Client: The target is a DUF4817 domain-containing protein from Tetranychus urticae: MYALPNLTPSEAFLNMTLHQRIYFVTAYYKAKKNLQGAIAILRQEYPNIVLPPNRELLLLVSEFEATGTIELNDLKD

The starting minibinder is: SEEEREKLRKFLKKEIEVRKKALEKIKEKYGEDSKEYKSFKAGILILVNLYNQGELDYPENMFEELEKRLAAL

Modelled complex:
Amino acid sequence: MYALPNLTPSEAFLNMTLHQRIYFVTAYYKAKKNLQGAIAILRQEYPNIVLPPNRELLLLVSEFEATGTIELNDLKD
Amino acid sequence: SEEEREKLRKFLKKEIEVRKKALEKIKEKYGEDSKEYKSFKAGILILVNLYNQGELDYPENMFEELEKRLAAL
Repeated sequence: MYALPNLTPSEAFLNMTLHQRIYFVTAYYKAKKNLQGAIAILRQEYPNIVLPPNRELLLLVSEFEATGTIELNDLKD
Repeated sequence: SEEEREKLRKFLKKEIEVRKKALEKIKEKYGEDSKEYKSFKAGILILVNLYNQGELDYPENMFEELEKRLAAL
């Protein structure tokens, strides 16, 4: 498991919808756990998406890998 | 081998079924509008996507975390 004691989510991460988060994690495994490949797949579906920093995308994957869930407490919608 | 791949595919399908049953318990405890329900369902949807794509390289420790969540219900 991981811990991020000083992380504040970026605005771009807060704006990722639940569907976009699901799609990204799925794309990560489709790209054989390659972050840049997953980003390319995500942008094929969401060409205009403003992506959060890489560390936040990897944290999303790590949460899924650790818990089988995707954290939703920070979603506005 | 094809036999090993088929065994792994069956394991993932069974894991999804177990998690769907756990989701119903989470629905009963927290309600389907809850973030707990939506968060757990999102994880199941990812597993379903991986199963449909033939991806068998999923996190091996997720079953342990599921057991902890079920014990808390």

Consultant: All structures and binding effects here are computed rather than measured, and may be mistaken.

Client: Binder Ala42, in helix 2, packs against target Ile22 and Ile70. Would A42F make a stronger or a weaker candidate?

Consultant: Much weaker, the predictions suggest. No reliable bound arrangement emerges, probably because a phenyl ring cannot fit where a methyl group sits.

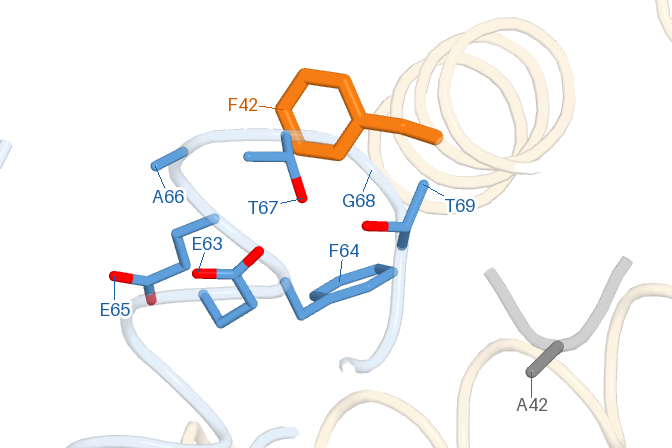
A42F overlaid on the baseline pose near target Glu63 to Thr69, with the old side chain gray, the new orange and target residues blue. The close-ups each come from a single predicted structure, whose polar contacts are dashed; some don't hold up in repeat predictions, and the text doesn't count them.

Client: Binder Glu65, in helix 3, grazes target Ala66. How would binding shift with E65V?

Consultant: It is predicted to stay about level, so the baseline stands. Valine only brushes the target's own Glu65, suggesting a peripheral position.

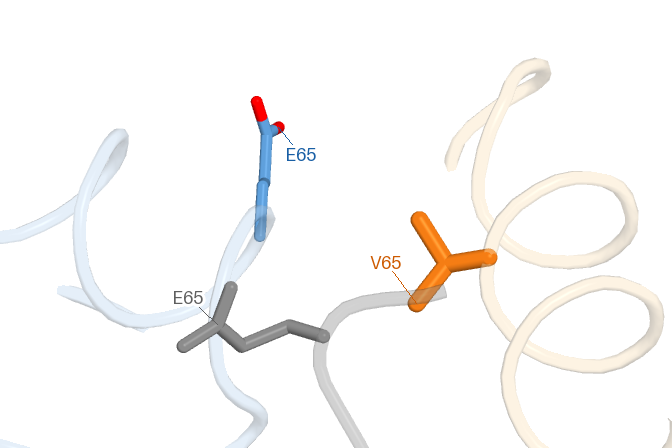
E65V beside target Glu65.

Client: Binder Asn49 hydrogen-bonds to target Thr26, while loop residue Glu55 skims target Tyr29 and Lys32. Would you expect N49L with E55V to bind less well?

Consultant: Yes, far weaker binding is expected, with no dependable pose. Neither new side chain can hydrogen-bond, though either substitution could be responsible.

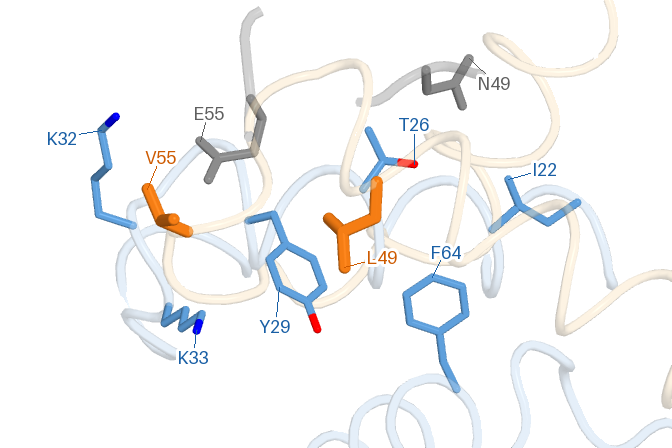
N49L and E55V overlaid on the baseline pose near target Thr26, Tyr29 and Lys32.

Client: Binder Tyr58, in the loop, has no steady target contact. Is Y58F stronger or weaker?

Consultant: Stronger, by prediction, and it becomes the baseline. Phe58 lightly touches target Tyr29. Binder Glu55 now packs on that tyrosine while Pro59 leaves it, and binder Leu50 gains target Phe64. Removing the hydroxyl may let the loop settle differently.

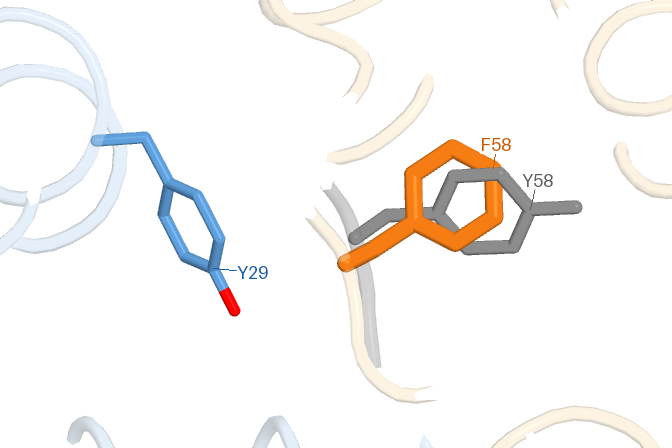
Y58F beside target Tyr29.

Client: Binder Leu50 lies against target Tyr29 and Phe64. What would L50D do?

Consultant: Predicted binding weakens sharply, and no convincing complex forms. Burying a carboxylate against aromatic rings is probably too costly.

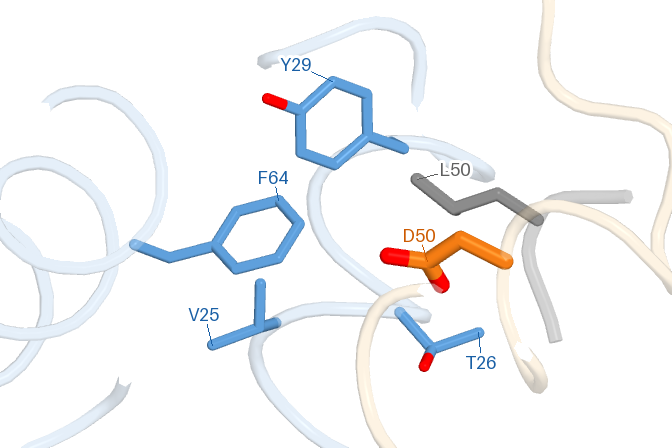
L50D overlaid on the baseline pose near target Tyr29 and Phe64.

Client: Binder Lys14 and Glu15, in helix 1, lack steady target contacts, and Leu45 packs on target Ile22. Should K14N, E15Q and L45I together bind less well?

Consultant: No, much better binding is expected, making this the baseline. Ile45 keeps the Ile22 contact, and the other two stay off the interface. Binder Ser39 gains a hydrogen bond to target Thr69, Glu55 a salt bridge to target Lys32, and Asp57 packing on target Lys33. The binder may seat better, but no single substitution can be credited.

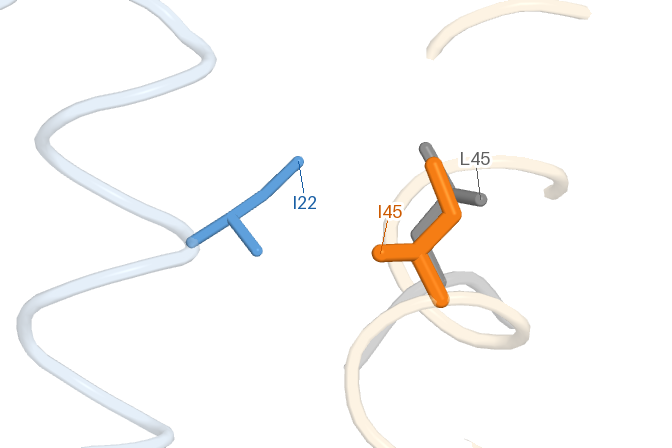
L45I beside target Ile22.

Client: Binder Leu47 rests on target Phe64, and binder Phe58 on target Tyr29. Is L47Y with F58L stronger or weaker?

Consultant: Weaker, as modelled. Tyr47 keeps Phe64 and reaches target Gly68, but Leu58 loses Tyr29. The missing ring contact could matter, as could tyrosine's bulk.

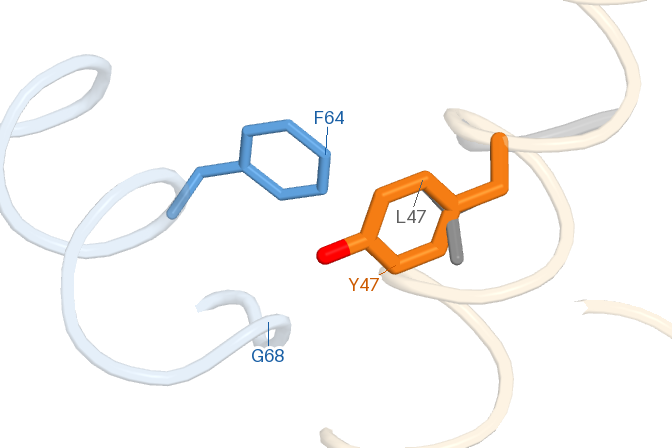
L47Y beside target Phe64 and Gly68.

Client: How would binding shift if that same Leu47, on target Phe64, took L47K alone?

Consultant: It is predicted to fall steeply, leaving no trustworthy pose. A charge presumably suits this hydrophobic patch poorly.

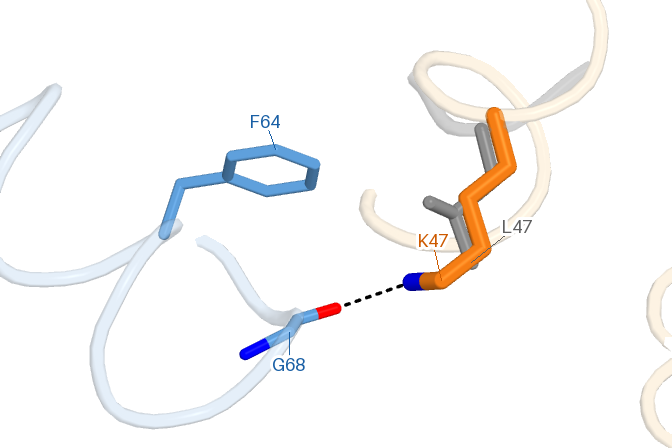
L47K near target Phe64 and Gly68.

Client: Binder Glu55 packs on target Tyr29 and Lys30 and pairs with Lys32. Binder Leu66, in helix 3, contacts target Thr67 and Gly68. Would you anticipate weaker binding from E55P with L66F?

Consultant: Yes, the prediction is much weaker. Phe66 contacts target Glu65 and Gly68, but Pro55 holds nothing steadily. Binder Asp57 also releases target Lys33, and Leu50 leaves target Phe64. Proline removes the charge and may distort the loop, though its effect isn't isolated.

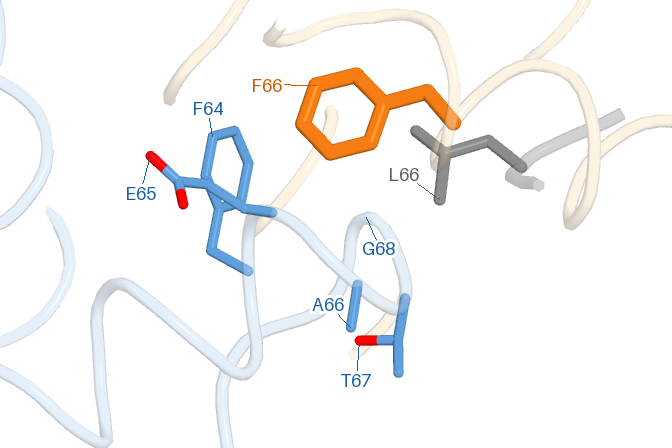
L66F beside target Phe64 to Gly68.

Client: Binder Gly43 grazes target Phe64, Gly68 and Thr69, Leu47 packs on Phe64, and Asp57 makes a backbone hydrogen bond with target Lys33. Are G43V, L47M and D57E together stronger or weaker?

Consultant: Far weaker, the modelling indicates. Val43 packs on Gly68 and Thr69, but Met47 and Glu57 lose their partners, and binder Ser39 loses its bond to Thr69. Valine may wedge the surfaces apart, although even the conservative substitutions could contribute.

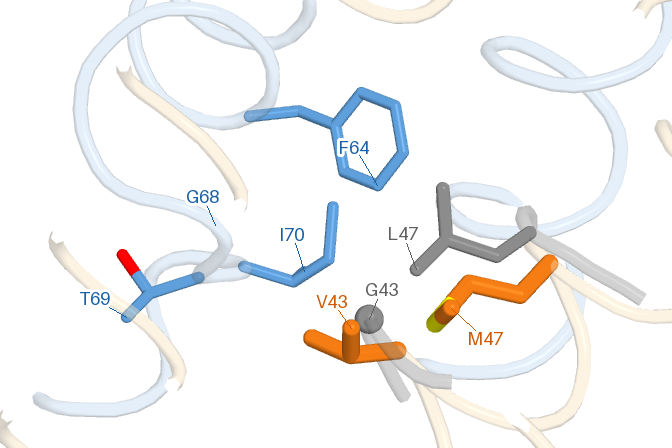
G43V and L47M near target Phe64, Gly68 and Thr69.

Client: Binder Pro59, in the loop, sits against target Glu65. How would P59R affect binding?

Consultant: A large loss is predicted. Arginine forms no steady contact despite the nearby acid, the binder shifts, and its hydrogen bonds to target Thr69 and Lys33 disappear. Proline's rigidity probably helps shape the loop.

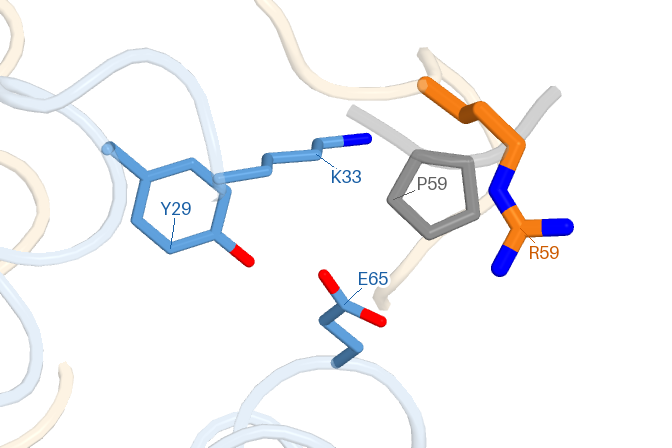
P59R near target Tyr29, Lys33 and Glu65.

Client: Binder Asn14 is off the interface, and Leu66 touches target Thr67 and Gly68. Should N14K with L66F bind less well?

Consultant: No, better binding is expected, and both substitutions enter the baseline. Lys14 makes no steady contact, while Phe66 spans target Glu65, Thr67 and Gly68. Binder Lys35 gains a hydrogen bond to target Leu72's backbone, though Met62 leaves target Phe64. The ring's wider coverage plausibly helps, which would point to E55P as the earlier problem, but N14K may contribute.

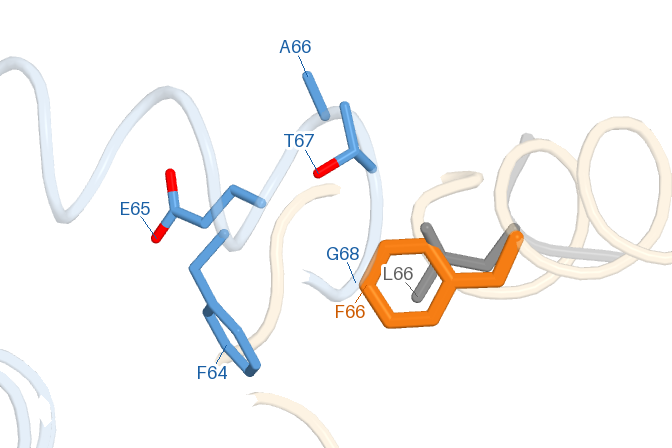
L66F against target Glu65, Thr67 and Gly68.

Client: Binder Glu2 and Phe63 have no steady target contacts, while Phe66 covers target Glu65, Thr67 and Gly68. Do E2K, F63P and F66L make a stronger or a weaker candidate?

Consultant: Much weaker, by prediction. Lys2 and Pro63 make no steady contacts, and Leu66 retains only Thr67. Binder Leu50 and Met62 lose target Phe64 and Glu65, respectively. Proline may disrupt helix 3, compounding the loss of the ring.

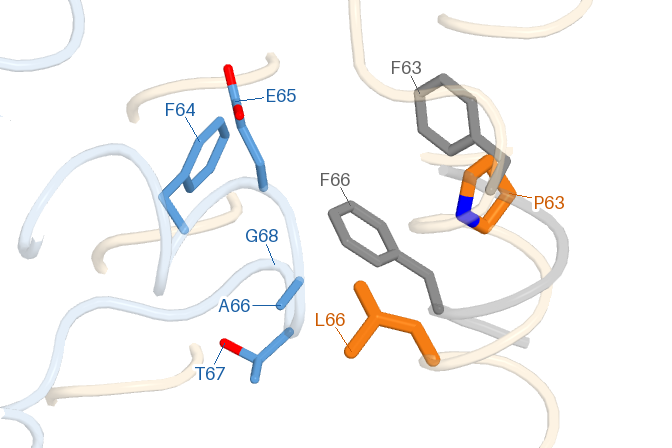
F66L and F63P near target Phe64 to Gly68.

Client: Binder Lys38 brushes target Leu18 and Leu72. Ile46 nestles among target Ile22, Val25, Phe64 and Ile70, and Leu50 meets Tyr29 and Phe64. What follows from K38H, I46S and L50M?

Consultant: Computed binding drops heavily, with no credible pose. Small, polar serine in the hydrophobic center is my main suspect, though the three effects can't be separated.

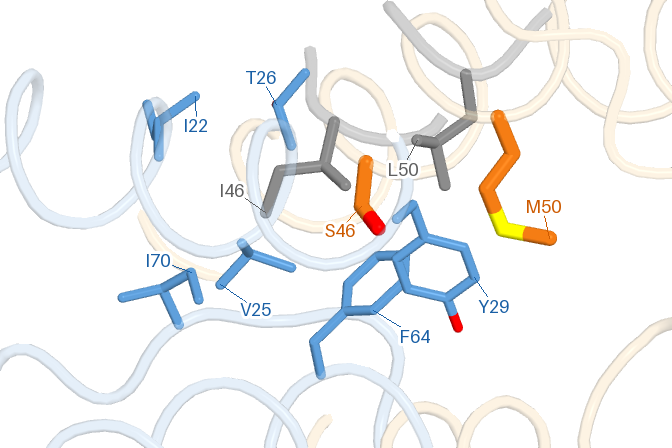
I46S and L50M overlaid on the baseline pose near target Ile22, Val25, Tyr29, Phe64 and Ile70.

Client: Binder Gly43 skims target Phe64, Gly68 and Thr69, Glu55 pairs with target Lys32, and Asp57 holds target Lys33. Would you expect G43V, E55S and D57E to bind less well?

Consultant: Yes, far less well in the predictions. The binder moves, Val43 only grazes Thr69, and both loop positions lose contact. Backbone hydrogen bonding between binder Ser39 and target Ile70 also goes. Crowding at 43, a loosened loop, or both could explain it.

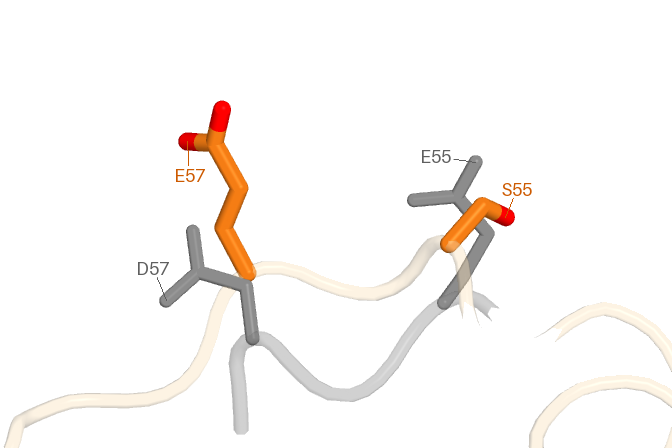
D57E and E55S, with no target residue close enough to draw.

Client: Binder Phe58 packs on target Tyr29, and Phe66 on target Glu65, Thr67 and Gly68. Is reverting both, with F58Y and F66L, stronger or weaker?

Consultant: Much weaker, as computed. Tyr58 just brushes Tyr29, and Leu66 just brushes Thr67. Binder Met62 regains target Phe64, but Leu50 loses it. This fits the earlier gains with phenylalanine, without showing which position matters more.

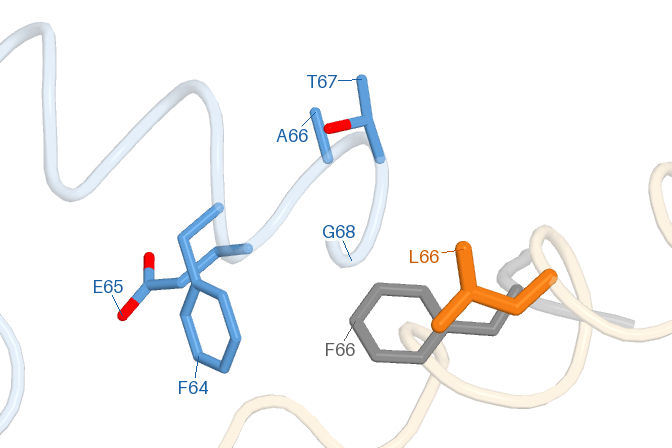
F66L near target Phe64 to Gly68.

Client: Binder Asn49 hydrogen-bonds to target Thr26, and Met62 packs on target Glu65. How would binding shift with N49D and M62W?

Consultant: It is predicted to weaken greatly. Trp62 adds packing on target Phe64 and a hydrogen bond to Glu65's backbone, but Asp49 touches Thr26 without bonding. Binder Leu50 loses Phe64, and Glu55 its salt bridge. Aspartate lacks the amide's hydrogen-bond donor, and tryptophan may displace its neighbors; either could outweigh the added contacts.

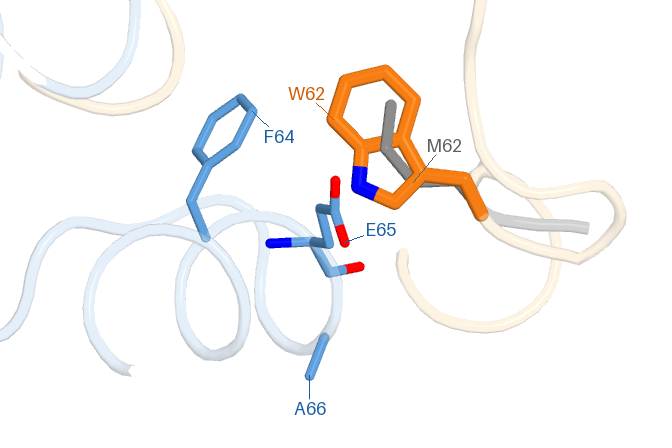
M62W beside target Phe64, Glu65 and Ala66.

Client: Which design comes out best overall?

Consultant: The baseline carrying E15Q, L45I, Y58F and L66F, which has a confidently modelled interface and is predicted to bind far better than the start: SEEEREKLRKFLKKQIEVRKKALEKIKEKYGEDSKEYKSFKAGIIILVNLYNQGELDFPENMFEEFEKRLAAL

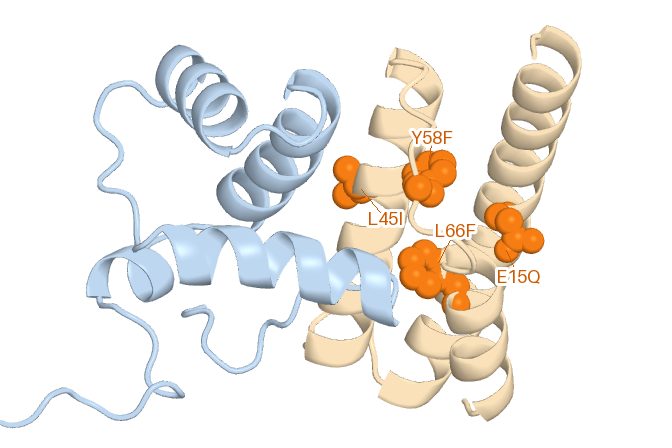
The final complex, with the target pale blue, the binder pale orange and side chains differing from the start as orange spheres.

Client: What does this target want from a binder?

Consultant: The predictions favor a closely fitted, hydrophobic helix 2. Small Ala42 and aliphatic Ile45, Ile46, Leu47 and Leu50 cover target Ile22, Val25, Tyr29, Phe64 and Ile70. Around them, binder Asn49 hydrogen-bonds to target Thr26, while Lys35 and Ser39 bond to the target backbone at Ile70, Leu72 and Leu75.

In the binder's loop, they favor acidic Glu55 and Asp57 beside target Lys32 and Lys33, Phe58 against target Tyr29, and rigid Pro59. In helix 3, Met62 and aromatic Phe66 cover target Glu65, Thr67 and Gly68, and Arg69 bonds to target Ala66's backbone.

They disfavor bulk at binder position 42, charge at 47 or 50, and arginine at 59. With less certainty, since these come in combinations, they also argue against valine at 43, serine at 46, proline at 63, and replacing Asn49, Glu55 or Asp57.